# Side-chain changes in a nanobody directed at a FeoA-like domain

A lone phenylalanine, set in a strand among aliphatic, polar and charged neighbours, was the only aromatic residue in the target site examined here. The target was a bacterial ferrous iron transporter FeoA-like domain-containing protein, possibly a single domain of it, and the binder was a 126-residue nanobody.

Target sequence: MKEHRSIRQMAVGEKACIARISAEGELGRRIRDMGLVPGAEVEIVGRAPLNDPVALRLKGFTLSLRNNEADYLFVAKRNGDQA

Starting nanobody: QVQLQESGGGLVQAGGSLRLSCAASGSISSIYDEGWYRQAPGKEREFVAGIDSGGSTYYADSVKGRFTISRDNAKNTVYLQMNSLKPEDTAVYYCAVLDLPPPSGGSYLGLVLEYWGQGTQVTVSS

Here is the predicted structure of the unmutated complex.
């Protein structure tokens, strides 16, 4: 499998694209319904102490995720950022 | 409702220093993360520095060691001390505040409210 970083490994201020979502069932559906799908651009805009929850900026809105949600999201560099 | 007002921008020579302030007013009961962003003409807005509710600080690589974020909770004010300024630091600097959902109690996928100031210009001459 490709080496993709977890959302939890992103630094505050870092931008990336969602590459893979491993969640199934209702959680996976809710994640995708909120626009967290492969190809979506995200930015880490905040983290609580102990890194839970984390705030992700998408186009038009910002979402919060707890660690048990963020564990299912993996990112790659944005196309414009790839070397 | 949170209102943010930046101040402290201006023109400064390379190598100089400025201190930006971001005063928050309104119903400030759930501010979770506070930070500074900047945008130069023709570029994307970029993260500069942030401070979370527990006092941990975060910096973009381009400003580490030169900029320091701090917060005065009694005044609801966040500061950005900018030292060793370079011409590439020239930008409009924006203060932002995030209202994050509570940490527990069920579903955690939720909308976060972002509050932004109007911006203050920083110009660093060579």
């Amino acid at each position: 499998m490709k080496e993709h970083r977890s959302i939890r490994q992103m630094a505050v201020g870092e931008k990336a694209c969602i590459a893979r979502i491993s969640a199934e069932g209702e959680l996976g559906r809710r994640i995708r319904d909120m626009g967290l799908v492969p190809g979506a651009e995200v930015e880490i805009v905040g983290r609580a102490p102990l890194n839970d929850p984390v705030a992700l900026r998408l186009k038009g809105f910002t979402l919060s995720l707890r660690n048990n949600e963020a564990d299912y999201l993996f990112v790659a560099k944005r196309n414009g950022d790839q070397a | 409702q949170v209102q943010l007002q930046e101040s402290g921008g201006g023109l400064v020579q390379a190598g100089g220093s400025l201190r930006l302030s971001c005063a928050a007013s309104g119903s400030i009961s759930s501010i979770y993360d506070e930070g500074w962003y900047r945008q130069a003409p023709g570029k994307e807005r970029e993260f500069v520095a942030g401070i979370d509710s527990g006092g941990s600080t975060y910096y973009a690589d381009s400003v580490k060691g030169r900029f320091t974020i701090s917060r005065d909770n009694a005044k609801n004010t966040v500061y950005l001390q900018m030292n060793s300024l370079k011409p590439e630091d020239t930008a409009v600097y924006y203060c932002a505040v995030l209202d994050l959902p509570p940490p527990s109690g069920g579903s955690y996928l939720g909308l976060v409210l972002e509050y932004w100031g109007q911006g203050t210009q920083v110009t660093v001459s060579s």

All structures were models, and computation rather than measurement decided whether a change strengthened binding, weakened it or left it alone. Residues are numbered sequentially along each chain, not by an antibody scheme, and belong to the binder unless marked as the target's.

Initially, the nanobody's third complementarity-determining loop (CDR3) ran along target strand residues T62 to S64, CDR1 and CDR2 met target G46 to P49, and the framework reached target V12 and K15. Each trial was compared with the baseline, the best design up to that point.

## Trial 1: D33I/D52N

D33I/D52N gave a predicted gain and became the baseline. In CDR1, D33 had hydrogen-bonded to the backbone of target R47, whereas I33 lay against target G46 and R47. In CDR2, N52 kept the contact with target P49 and now supplied a bond to that same backbone. Replacing these carboxylates plausibly lowered the cost of shedding water, although their contributions were not separated here.

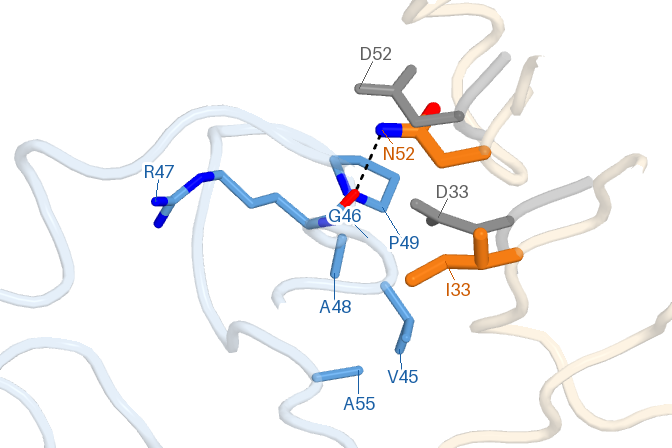
D33I/D52N beside target V45 to P49, with old side chains in gray, new ones in orange and target residues in blue. These views use one predicted model apiece and draw its polar contacts as dashes; a bond that most other predictions lack is treated as absent in the text.

## Trial 2: L98F

A large predicted gain followed L98F, which was carried forward. The CDR3 leucine had rested on target V45; phenylalanine kept that contact and reached target T62, against which E114 no longer packed. The broader aromatic side chain probably covered this strand surface more fully.

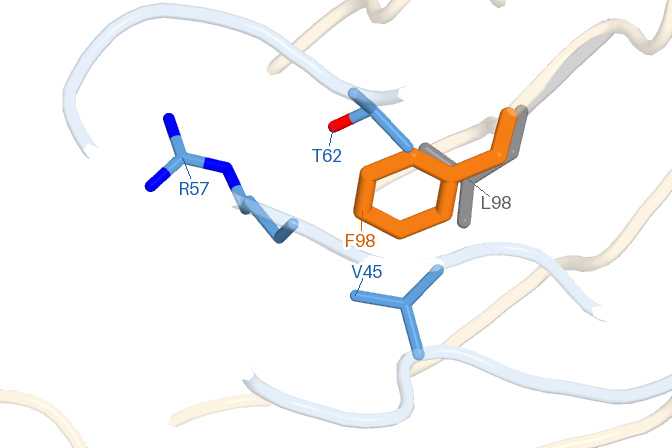
L98F with target V45, R57 and T62.

## Trial 3: S53L/G54S

S53L/G54S produced a predicted loss and was discarded. L53, like serine, only grazed target P49, while S54 made firmer contact with it than glycine had. S107 gained a hydrogen bond to target E69, but F98 left target T62. A side chain at 54 may have disturbed the CDR2 turn, since glycine allows backbone angles that other residues resist.

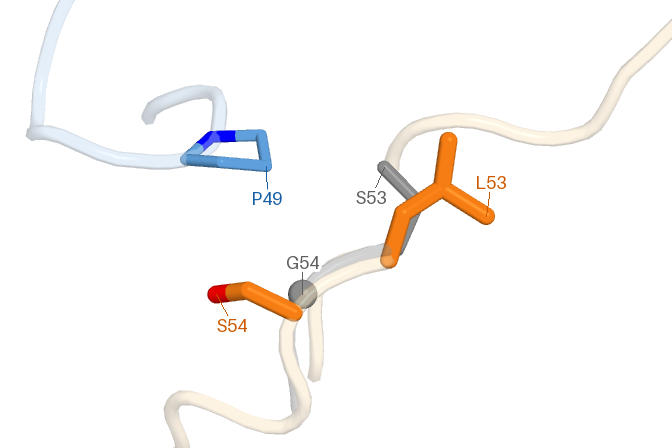
S53L/G54S next to target P49.

## Trial 4: G54F/L109G

The baseline also stood after G54F/L109G, a predicted loss. F54 settled against target P49, which glycine had merely brushed. In CDR3, L109 had occupied a hydrophobic patch formed by target I31, M34 and L65, whereas G109 only skimmed target S64, R66 and E69. Although Y108 gained contact with target R30, vacating the patch was a likely cost, possibly compounded by G54F.

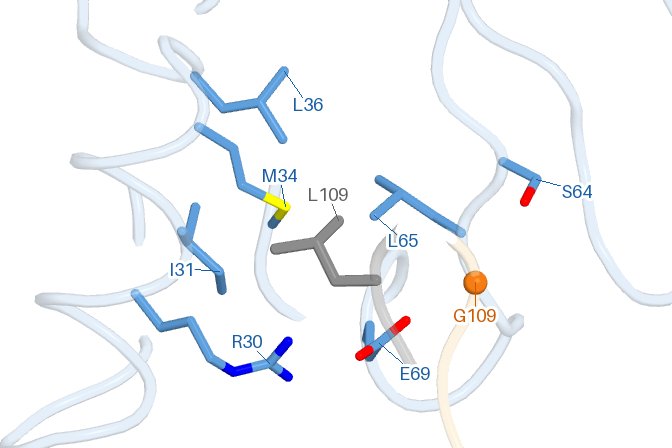
L109G amid target R30, I31, M34, L65 and E69.

## Trial 5: S53V/G54Y

With S53V/G54Y the predicted loss was large, and neither change was kept. V53 had no lasting target contact. Y54 pressed against target P49, while N52 lost its own contact with that proline, suggesting that the bulky ring displaced a useful neighbour.

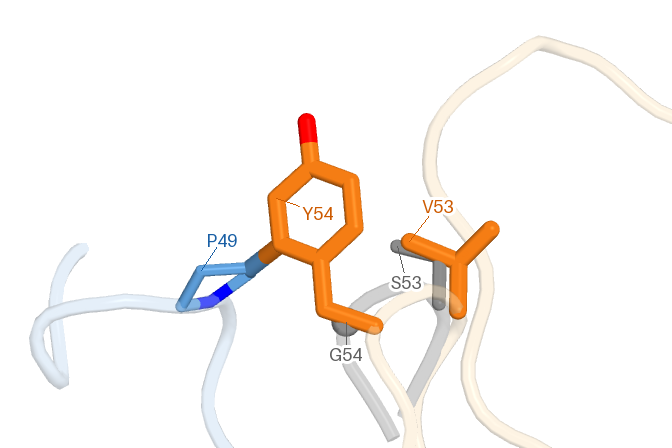
S53V/G54Y beside target P49.

## Trial 6: S104G/S107T/Y108R

S104G/S107T/Y108R left predicted binding about the same and was not adopted. Position 104 had no stable contact before or after, T107 lost serine's faint approach to target E69, and R108, much like tyrosine, stayed marginal, near target S64 and E69. These side chains apparently contributed little.

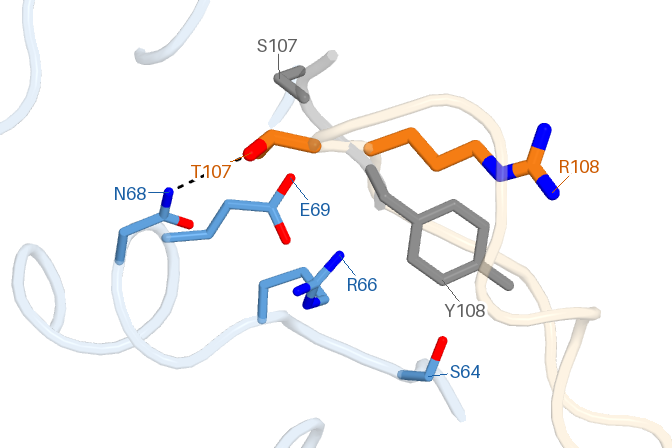
S107T/Y108R with target S64, R66, N68 and E69.

## Trial 7: S104V

S104V brought neither a predicted gain nor a loss, so serine stayed. Neither residue engaged the target steadily, and valine's added hydrophobic surface presumably found no partner.

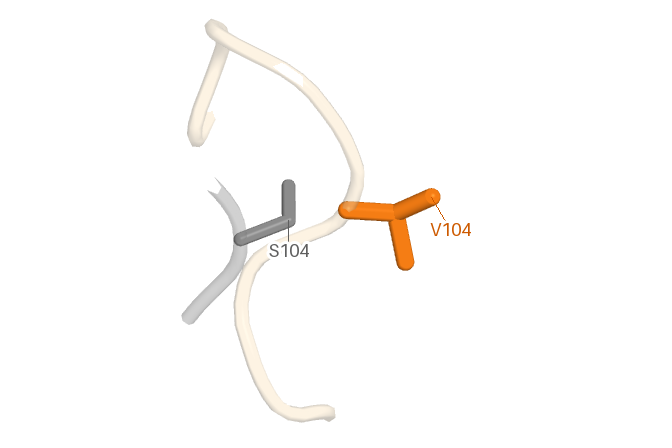
S104V, with no target residue near enough to draw.

## Trial 8: S104H

The prediction for S104H was likewise neutral, and the baseline was retained. Histidine made no more lasting contact than serine, consistent with a position lying outside the interface.

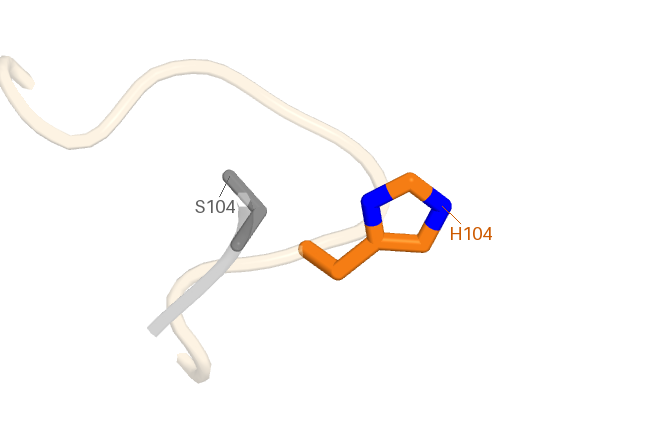
S104H, with no target residue within drawing range.

## Trial 9: S53E/F98L/L111I

S53E/F98L/L111I incurred a large predicted loss and was dropped. E53 moved into contact with target P49, and position 111 exchanged target F61 for target M34. L98 kept target V45 but ceded target T62 to E114. Because F98L reversed the change isolated in trial 2, it probably explained much of the loss, though the other changes may have added to it.

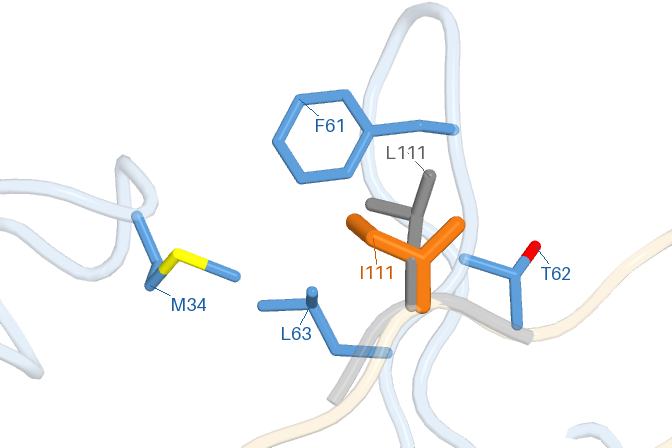
L111I among target M34, F61, T62 and L63.

## Trial 10: D99Q/Y108R/G110S

D99Q/Y108R/G110S yielded a predicted gain and became the new baseline. Position 99 remained without steady contact, and S110 preserved glycine's backbone pairing with target S64. The backbones of R108 and L109 now hydrogen-bonded to target E69, although R108 sat near the like charge of target R30 and F98 lost contact with target T62. The loop may have seated more favourably overall, but no single change could be credited.

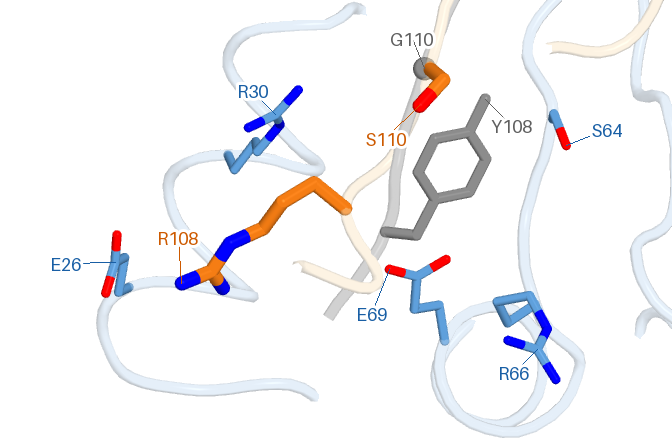
Y108R/G110S with target R30, S64, R66 and E69.

## Trial 11: L109P

Predicted binding was essentially unchanged by L109P, and leucine was retained. Proline still lay against target I31 and L65, but gave up contact with target M34 and E69, including the backbone hydrogen bond. Its nonpolar ring evidently covered enough of the patch, perhaps with its rigidity offsetting what was lost.

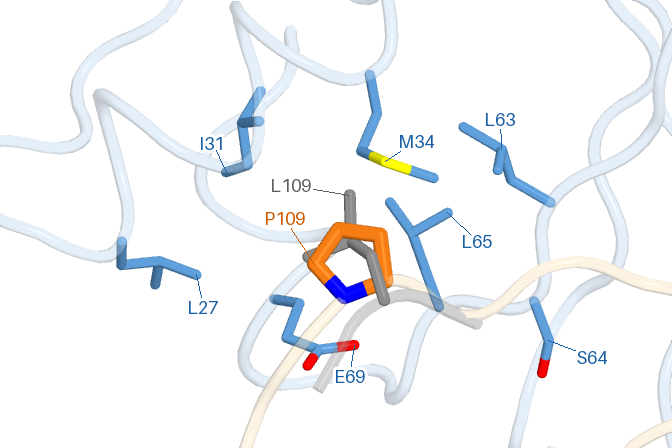
L109P facing target I31, M34, L65 and E69.

## Trial 12: P101L

P101L was set aside after a predicted loss. Proline had only brushed target S64, and leucine found no steady partner. Further along CDR3, however, R108 and L109 lost their backbone bonds to target E69, and L111 left target F61. The proline therefore seemed to shape the loop for other residues' contacts.

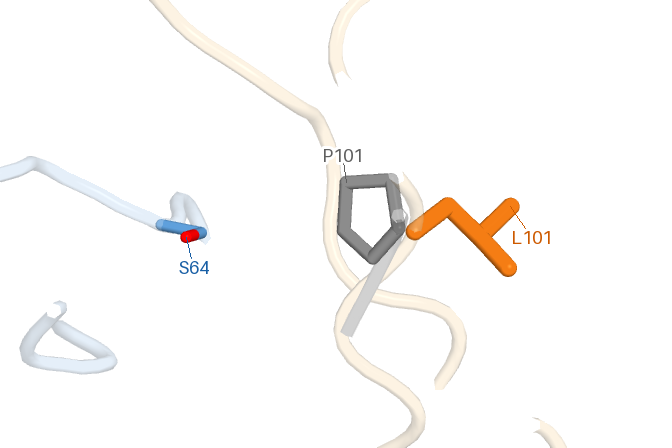
P101L near target S64.

## Trial 13: N52Y

A large predicted loss resulted from N52Y, so asparagine stayed. Tyrosine lay against target A48 and P49 but did not reproduce the hydrogen bond to the backbone of target R47. I33 also lost target R47, L100 lost target P53, and L109 lost target M34. The ring was probably too large for a place suited to a compact amide.

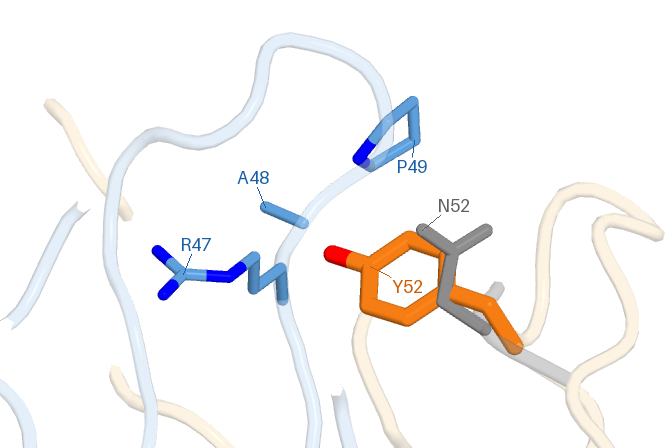
N52Y against target R47, A48 and P49.

## Trial 14: I33D

The reversion I33D caused a large predicted loss and was rejected. Isoleucine had covered target V45, G46 and R47, but the variant could not be placed reliably on the target, leaving aspartate's contacts unknown. Burying a charge against valine and glycine would be expected to be costly, which suggested that D33I had contributed in trial 1.

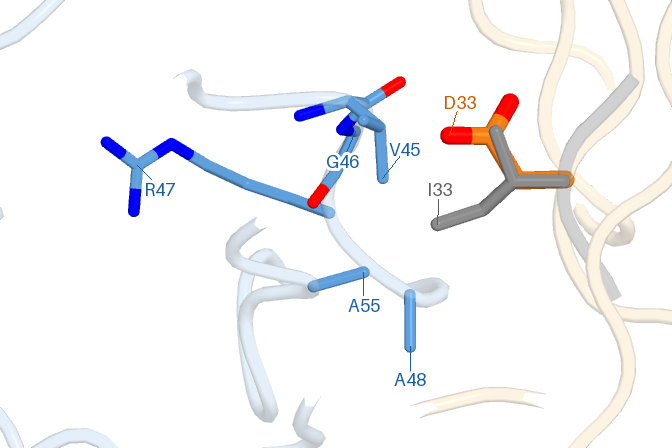
I33D, with the variant superimposed on the earlier design's pose, beside target V45, G46 and R47.

## Trial 15: G54V/R108Y/E114D

G54V/R108Y/E114D led to a predicted loss, leaving the baseline in place. V54 met target P49 as N52 lost it, echoing trial 5. Y108 leaned on target E69 without the earlier backbone bond. The shorter D114 kept the salt bridge to target R57 but not the hydrogen bond to target T62. Any of these differences could have contributed.

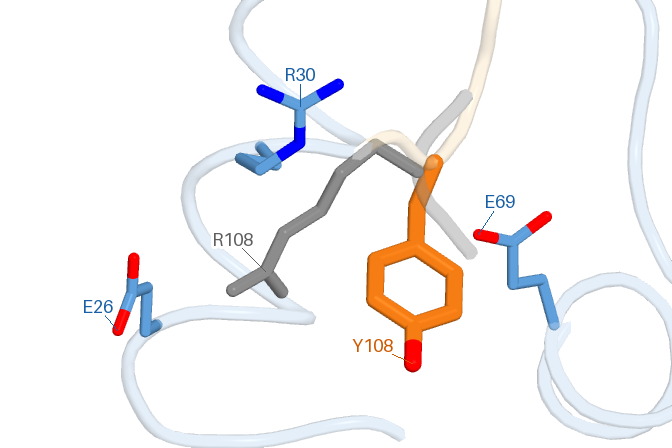
R108Y with target E26, R30 and E69.

## Trial 16: Y58H/F98L

Y58H/F98L registered a predicted loss and was not kept. Position 58 still touched target V12, and position 98 target V45. The backbone bond of R108 shifted from target E69 to target R30, while R108 came to rest against target E69 and E114 against target T62. These contacts did not clearly explain the result, although it agreed with the earlier preference for phenylalanine at 98.

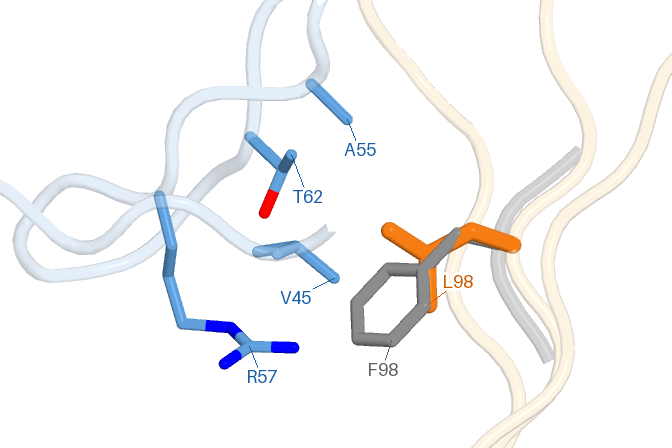
F98L with target V45, A55, R57 and T62.

## Trial 17: I33V/Y58F/S110N

The outcome of I33V/Y58F/S110N was a predicted loss, and the baseline held. F58 retained target V12, and N110 retained the backbone pairing with target S64. The smaller V33 touched target G46 but no longer target V45 or R47, and R108 and L109 lost their backbone bonds to target E69. Thinner packing at 33, a shifted CDR3 or both may have been responsible.

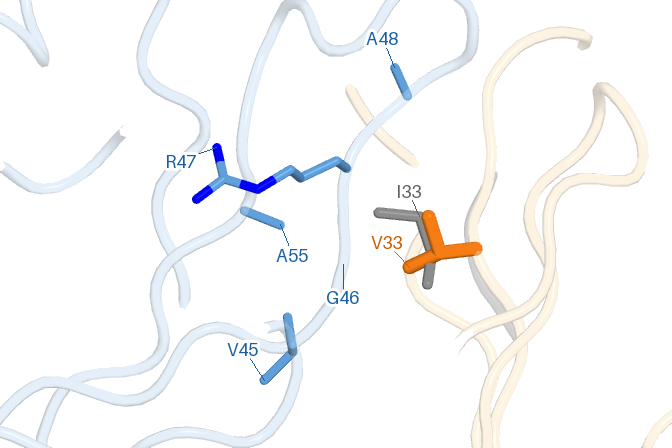
I33V beside target V45, G46 and R47.

## Trial 18: L100N/R108N/L109D

L100N/R108N/L109D gave a predicted loss and was discarded. None of the new residues held a steady contact. Previously, L100 had covered target P53, R108 had bonded through its backbone to target E69, and L109 had covered target I31, M34 and L65. Polar replacements for the leucines probably suited those nonpolar surfaces poorly.

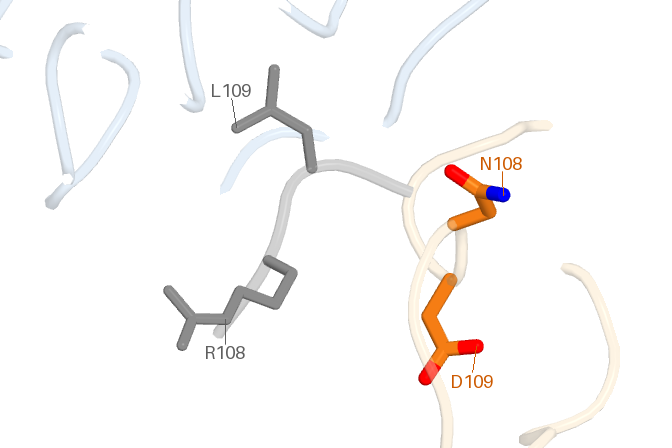
R108N/L109D, with the old binder superimposed on the new pose and no target residue close enough to draw.

## The design carrying D33I/D52N/L98F/D99Q/Y108R/G110S

The best design overall emerged from trial 10 and included the changes from trials 1 and 2. It showed a large predicted gain over the start, with a confidently modelled interface.

Final nanobody: QVQLQESGGGLVQAGGSLRLSCAASGSISSIYIEGWYRQAPGKEREFVAGINSGGSTYYADSVKGRFTISRDNAKNTVYLQMNSLKPEDTAVYYCAVFQLPPPSGGSRLSLVLEYWGQGTQVTVSS

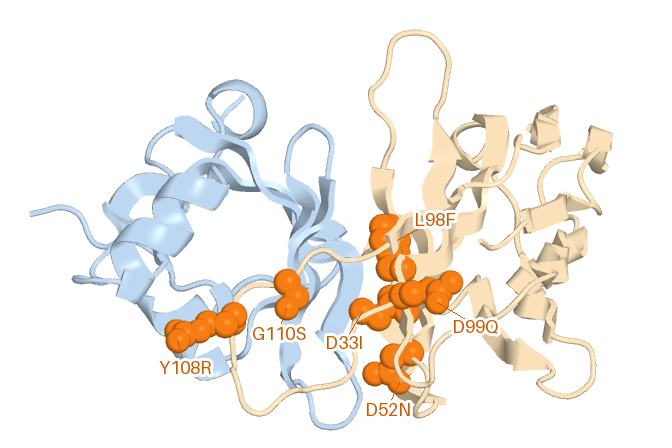
The final complex, with the target in pale blue, the binder in pale orange and side chains that differ from the start as orange spheres.

Around target V45 to P49, the predictions favoured hydrophobic isoleucine at 33, a compact hydrogen-bonding asparagine at 52 and aromatic phenylalanine at 98, each supported by a change made alone. They also favoured proline at 101, apparently to position CDR3, whose residues 110 and 112 paired with the backbone of target S64 and T62.

Less directly, they favoured leucine or proline at 109 over target I31 and L65, leucines at 100 and 111 against target P53 and F61, and glutamate at 114 to reach target R57 and T62. Framework E44, R45 and F47 completed the interface near target V12, K15 and R78, but were never varied. Position 104 tolerated every replacement tried.

The predictions argued against aspartate at 33 and a bulky ring at 52. From combined changes only, they also argued against stripping the nonpolar side chains from 100 and 109, and against replacing G54, where added contact with target P49 always accompanied a predicted loss.